Scientist: The target is a molybdopterin cofactor biosynthesis C (MoaC) domain-containing protein from Thermoproteus: MMVDISAKGDVARYAEASAEASVADPIGCAVAASLAAKQAYRYIPLLHPVPLSASAECGGGAVEARAWTVWRTGVEMDALFGALVGAIAAGAASIRRLRVDTKIKGVEYRLEEPRGSVKISRPDLGYVVKAYGYIHLTSTAPIKAGSVEKGDPICAARTVAPLNAKRLCELLPVDCVKLEYANSKVEVGDDTVAVEVVLKGRDASPSLEALFAAGSALLTIWDMLKKYEKDENGQYPDTYVELGL

The starting nanobody, numbered sequentially along its chain, is: DVQLVESGGGLVQAGGSLRLSCAASGFTVGDSVMYWGRQAPGKGREWVSGINAGDGHTAYASSVKGRFTISRDNAKNTLYLQMNNLKPEDTALYYCAKQVGDDDDDDDSEPANYWGQGTQVTVSS

Colleague: All structures and outcomes here come from computed predictions of the interface, not from measurements.

Scientist: In the binder's CDR2, Asn52 hydrogen-bonds to the backbone of target Asp101 and to Thr102, which it also rests against. What does N52L do?

Colleague: It is predicted to be strongly deleterious relative to the start, which remains the incumbent. No reliable bound arrangement emerges. Leucine is similar in size, but its side chain cannot hydrogen-bond, so the amide probably matters for gripping this target strand.

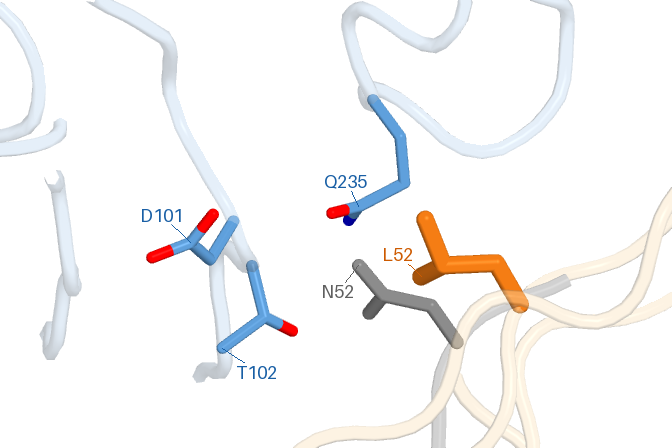
N52L near target Asp101, Thr102 and Gln235, with the old side chain gray, the new one orange and target residues blue. Throughout, dashed lines are the polar contacts of just the one model drawn; the text follows the consensus of the predictions, so the two can differ.

Scientist: Pro111 in CDR3 only grazes target Lys105. How does P111H compare?

Colleague: Predicted binding is improved, making this the incumbent. Histidine also just grazes Lys105. Elsewhere, the backbone of binder Tyr60 gains a hydrogen bond to target Arg66, while binder Asp103 loses its salt bridge to target Arg13. Removing proline may let the loop settle differently, but the local contacts don't explain the gain.

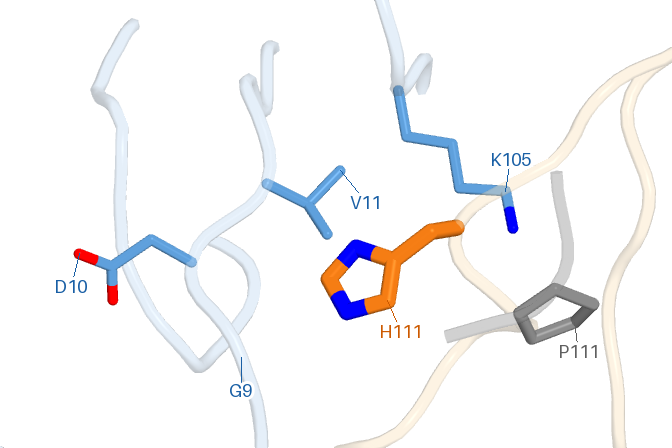
P111H near target Val11 and Lys105, with the old binder laid onto the new pose.

Scientist: What about S32R in CDR1, where serine lightly touches target Asn233?

Colleague: That variant is predicted to bind far more weakly, and its placement is uncertain. A long, charged arginine may not fit where the small serine sits.

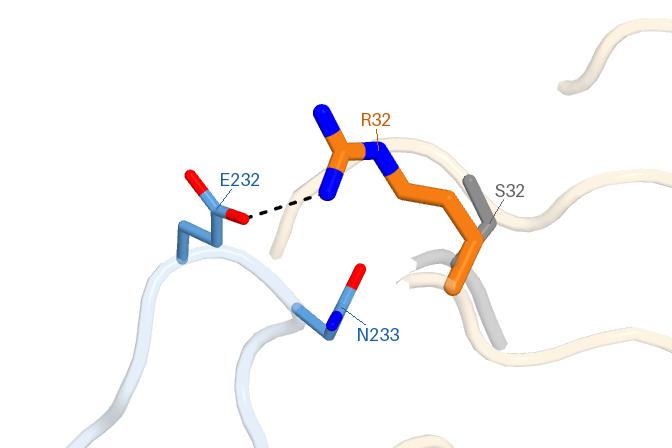
S32R beside target Glu232 and Asn233.

Scientist: In CDR3, Asp107 brushes target Lys8 and Lys230. Binder Asp108 forms salt bridges with target Arg13, Lys103 and Lys230, though it lies near Glu76, and binder Ser109 hydrogen-bonds to target Lys105. What happens with D107Y, D108S and S109G together?

Colleague: The combination is predicted to impair binding. None of the new residues keeps a steady target contact, and the binder's Tyr60 hydrogen bond disappears. Removing negative charge beside a basic patch is a plausible cause, though the substitutions can't be judged separately.

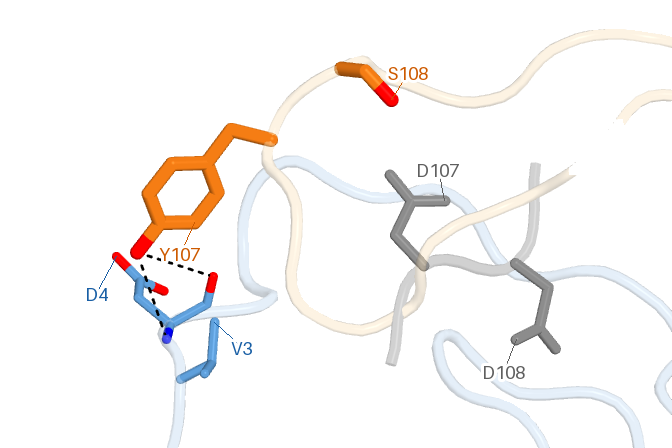
D107Y and D108S with target Val3 and Asp4, the old binder overlaid on the new pose.

Scientist: Asp31 in CDR1 hydrogen-bonds to target Asn233 through its backbone. How does D31L fare?

Colleague: Predicted binding is reduced. Leucine keeps that backbone bond, but the one between binder Tyr60 and target Arg66 is lost. Aspartate may contribute indirectly, through charge or loop shape.

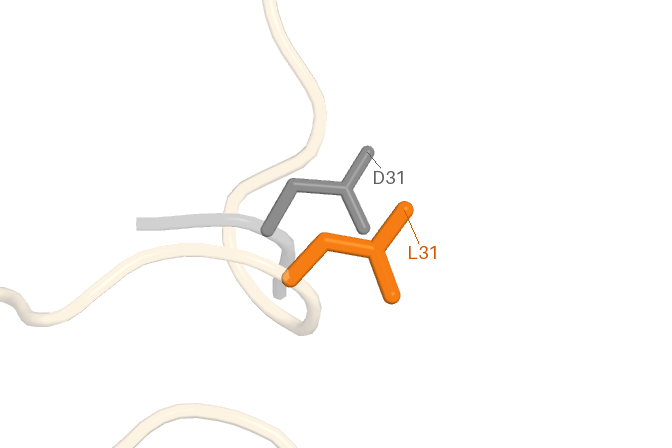
D31L, with no target residue close enough to draw.

Scientist: Binder Ser32 skims target Asn233, and His57 in CDR2 leans on target Asp101. Tyr35 in CDR1 packs against target Ile104 and Val107 and hydrogen-bonds to the Lys105 backbone. What of S32T, Y35W and H57T?

Colleague: Together they are predicted to be highly deleterious, with no dependable model of the complex. Tryptophan is bulkier than tyrosine and lacks its hydroxyl, which could disturb the fit, but either threonine could also be responsible.

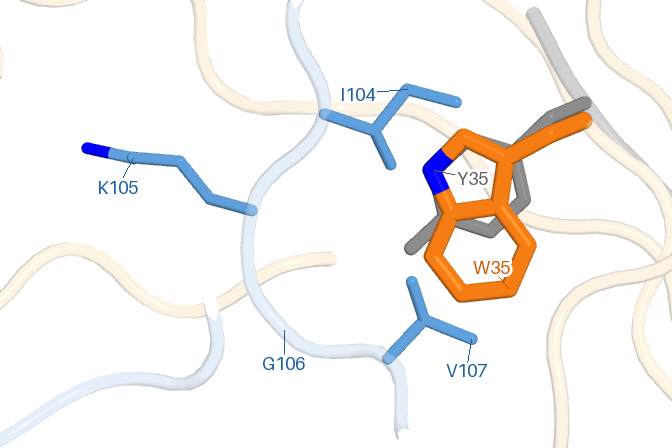
Y35W with target Ile104, Lys105, Gly106 and Val107.

Scientist: Returning to binder Asp31 and its backbone bond to target Asn233, what does D31N do?

Colleague: Predicted binding is sharply reduced, and the binder can't be placed with confidence. Both asparagine and leucine remove the negative charge, suggesting that it matters. The contacts don't explain why the more conservative substitution costs more.

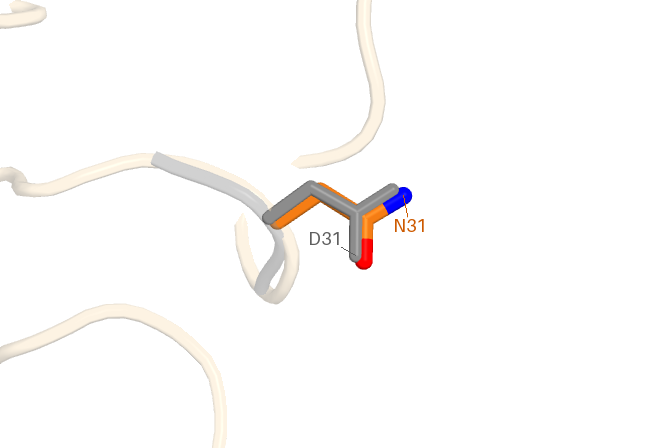
D31N, with no target residue within drawing distance.

Scientist: Binder His57 rests on target Asp101, while Glu110 and His111 in CDR3 just reach target Lys105. How about H57L, E110Q and H111Y?

Colleague: This variant is predicted to bind much more weakly, leaving no trustworthy contacts to inspect. It may miss the polar ring beside Asp101 or the negative charge near Lys105, or it may accommodate tyrosine poorly.

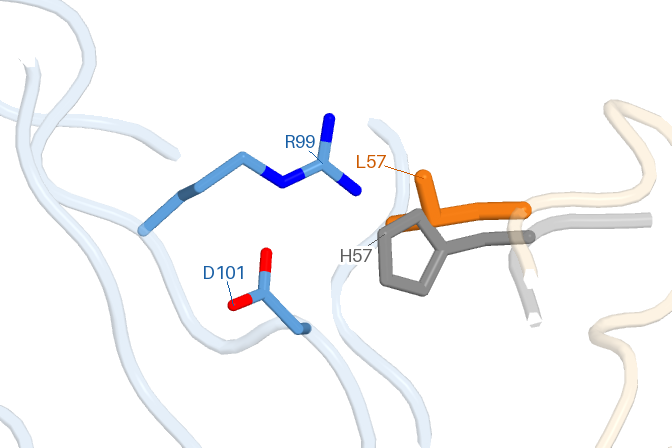
H57L near target Arg99 and Asp101.

Scientist: Val33 in CDR1 nestles against target Asn233 and Gln235. What is the prediction for V33H?

Colleague: It is predicted to impair binding severely, and no convincing complex forms. My inference is that a compact side chain fits here better than a larger, polar ring.

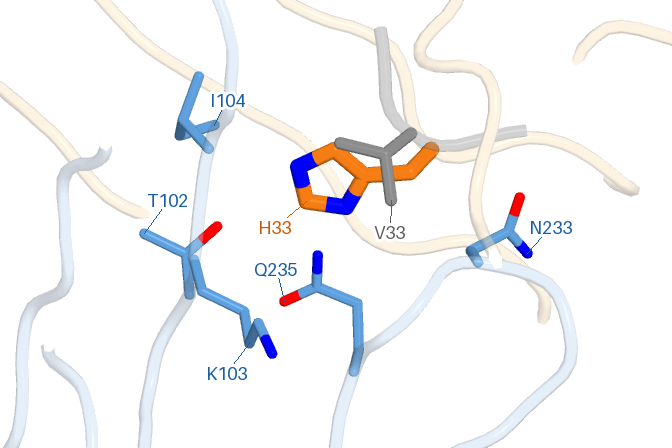
V33H among target Thr102, Ile104, Asn233 and Gln235.

Scientist: And H57R alone, replacing the binder histidine that lies against target Asp101?

Colleague: Predicted binding is greatly reduced, with the binder's position unresolved. Arginine might seem a natural partner for aspartate, but target Arg99 is also nearby. Histidine's compact ring may be what suits this spot, which would also fit the combinations containing threonine or leucine here.

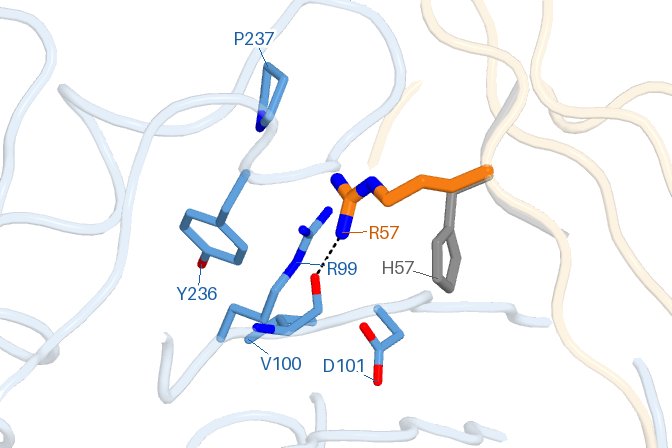
H57R with target Arg99, Asp101, Tyr236 and Pro237.

Scientist: Asn113 in CDR3 packs against target Lys105 and hydrogen-bonds to its backbone. What follows from N113S?

Colleague: The substitution is predicted to be very deleterious and yields no reliable pose. Serine can hydrogen-bond too, but it is probably too short to reproduce asparagine's reach and packing.

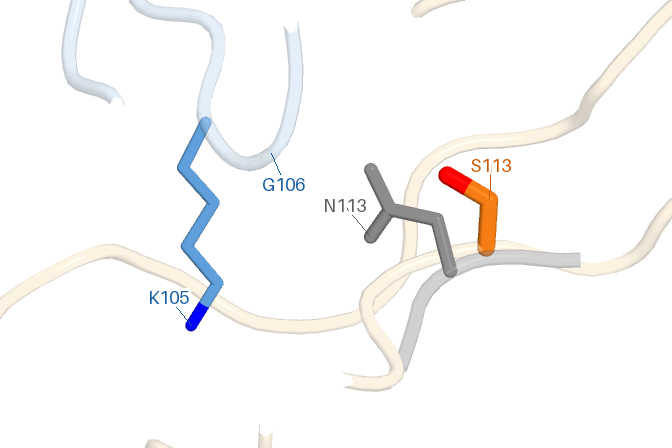
N113S beside target Lys105 and Gly106.

Scientist: Ala53 in CDR2 makes glancing contact with target Asn233. How does A53P do?

Colleague: It is predicted to bind more tightly and joins P111H in the incumbent. Proline packs against Asn233, which binder Val33 no longer does, and binder Asp103 regains its salt bridge to target Arg13. The ring probably adds contact surface and may steady the loop beside binder Asn52.

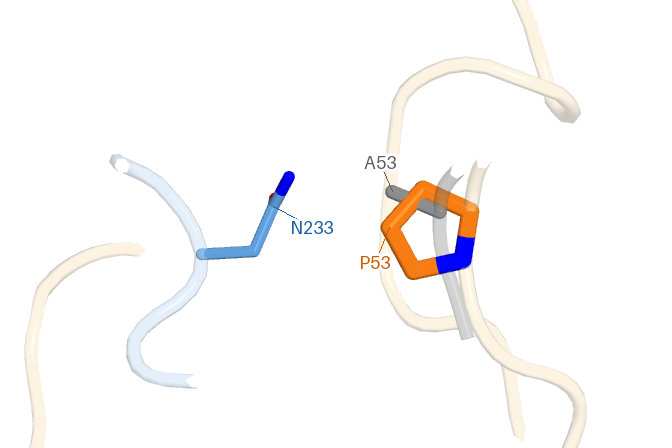
A53P beside target Asn233.

Scientist: Binder Val33 still sits against target Gln235. What does V33R give?

Colleague: Much weaker predicted binding, without a well-defined complex. As with histidine, the likely trouble is a larger, more polar side chain in a space suited to valine.

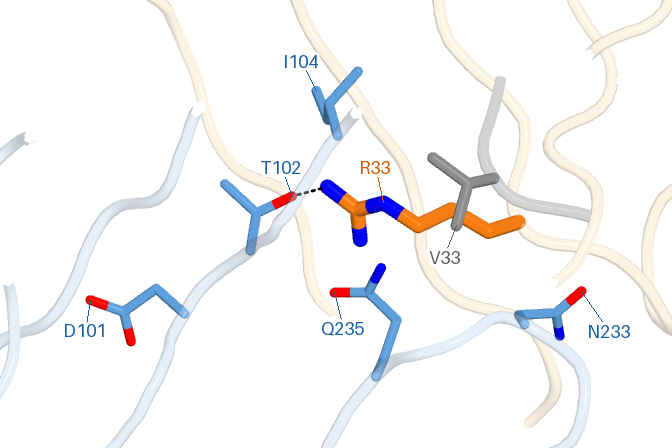
V33R among target Asp101, Thr102, Ile104, Asn233 and Gln235.

Scientist: In CDR3, Asp103 pairs with target Arg13, while Asp107 and Ser109 graze target Lys8 and Val11, respectively. What about D103Y, D107I and S109N?

Colleague: The set is predicted to be deleterious. Tyrosine only brushes Arg13, isoleucine finds no steady partner, and asparagine packs against Val11. Binder Asp105 also loses salt bridges to target Lys150 and Lys226, and binder His111 loses a backbone hydrogen bond to target Lys105. Lost charge pairing may outweigh the added packing, though no single substitution can be blamed.

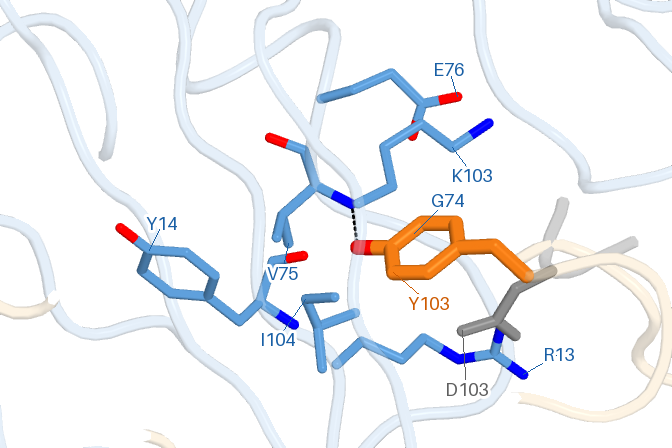
D103Y near target Arg13, Tyr14, Glu76 and Lys103.

Scientist: Gln99 in CDR3 hydrogen-bonds to the backbone of target Lys103 and Lys105 and lies against Ile104 and Lys105. How does Q99D compare?

Colleague: It is predicted to impair binding greatly, and no credible pose results. The lysines might make an acid look attractive, but glutamine's hydrogen bonds go to their backbone. Aspartate is shorter and lacks the amide donor, so it probably cannot replace them.

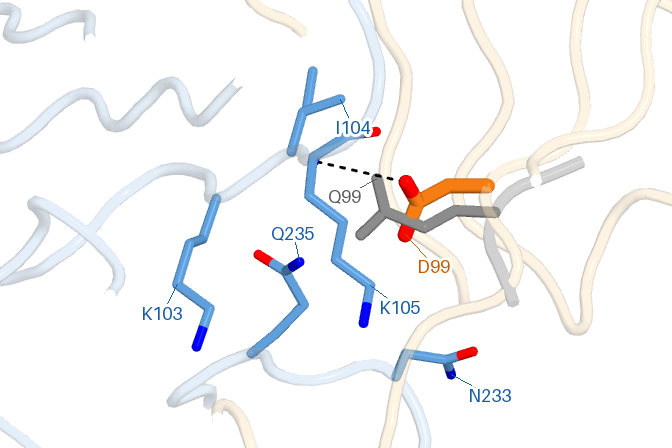
Q99D with target Lys103, Ile104 and Lys105.

Scientist: Asp106 and Asp107 in CDR3 lightly touch target Lys8, and binder Ser109 skims target Val11. What do D106N, D107N and S109G do?

Colleague: They are predicted to improve binding and enter the incumbent together. The Asn106 backbone hydrogen-bonds to target Lys105, Asn107 packs against target Val11, and Gly109 has no steady contact. Binder Asp102 gains a salt bridge to target Lys103 and packing against Gly234. Binder Asp103 trades its salt bridge with target Arg13 for a backbone hydrogen bond, and binder Asp105 loses its bridges to target Lys150 and Lys226.

Less crowded negative charge and a flexible glycine may let the loop reseat. S109G also appears in a variant predicted to be deleterious, so it can't simply take the credit.

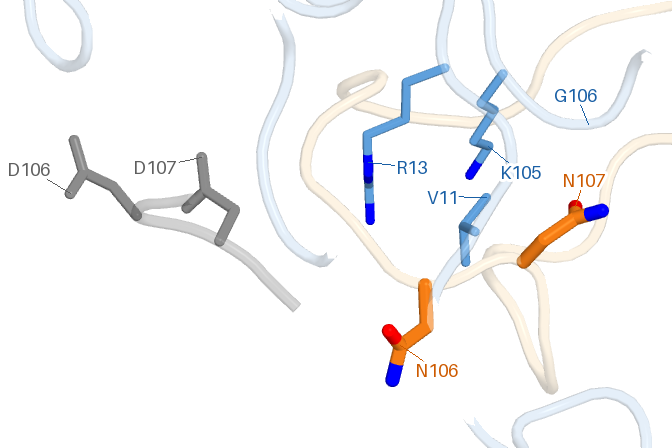
D106N and D107N near target Val11, Arg13 and Lys105, with the old binder overlaid on the new pose.

Scientist: Which variant ranks best overall?

Colleague: The one carrying A53P, D106N, D107N, S109G and P111H. It is predicted to bind far more tightly than the start, with a confidently modelled interface: DVQLVESGGGLVQAGGSLRLSCAASGFTVGDSVMYWGRQAPGKGREWVSGINPGDGHTAYASSVKGRFTISRDNAKNTLYLQMNNLKPEDTALYYCAKQVGDDDDNNDGEHANYWGQGTQVTVSS

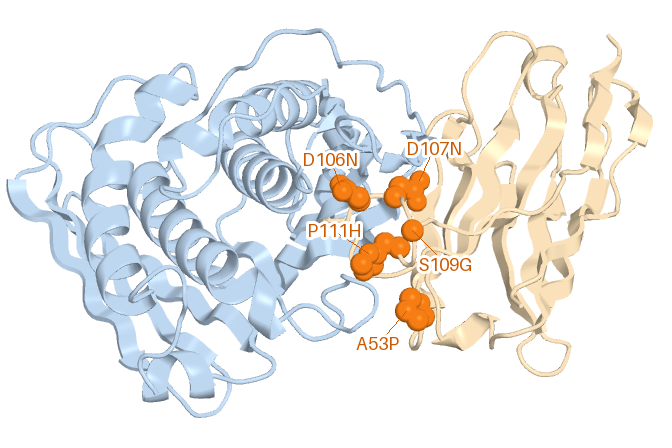
The whole final complex, with the target pale blue, the binder pale orange and side chains that differ from the start as orange spheres.

Scientist: So what does this target want from a binder?

Colleague: The predictions favor hydrogen bonds to the target backbone between Asp101 and Lys105, supplied by the binder's Asn52, Gln99 and Asn113 amides and Tyr35 hydroxyl. The binder's aromatic Tyr35 and Trp47 cover target Ile104 and Val107, while framework Arg45 and Trp47 pair backbone to backbone with target Glu108, though no variant probes those framework positions.

Near target Asn233 and Gln235, they favor compact Ser32, Val33 and Pro53 on the binder, alongside an acidic Asp31, and they favor keeping His57 against target Asp101. In CDR3, Asp102, Asp103 and Asp104 meet the basic patch of target Arg13, Lys103 and Lys230, while neutral Asn106, Asn107 and Gly109 are favored as a group, and histidine is preferred to proline at 111.

They argue against bulky side chains at binder positions 32 and 33, against shortening or removing the amides that reach the target backbone, and, more tentatively, against stripping out the acids that engage the basic patch.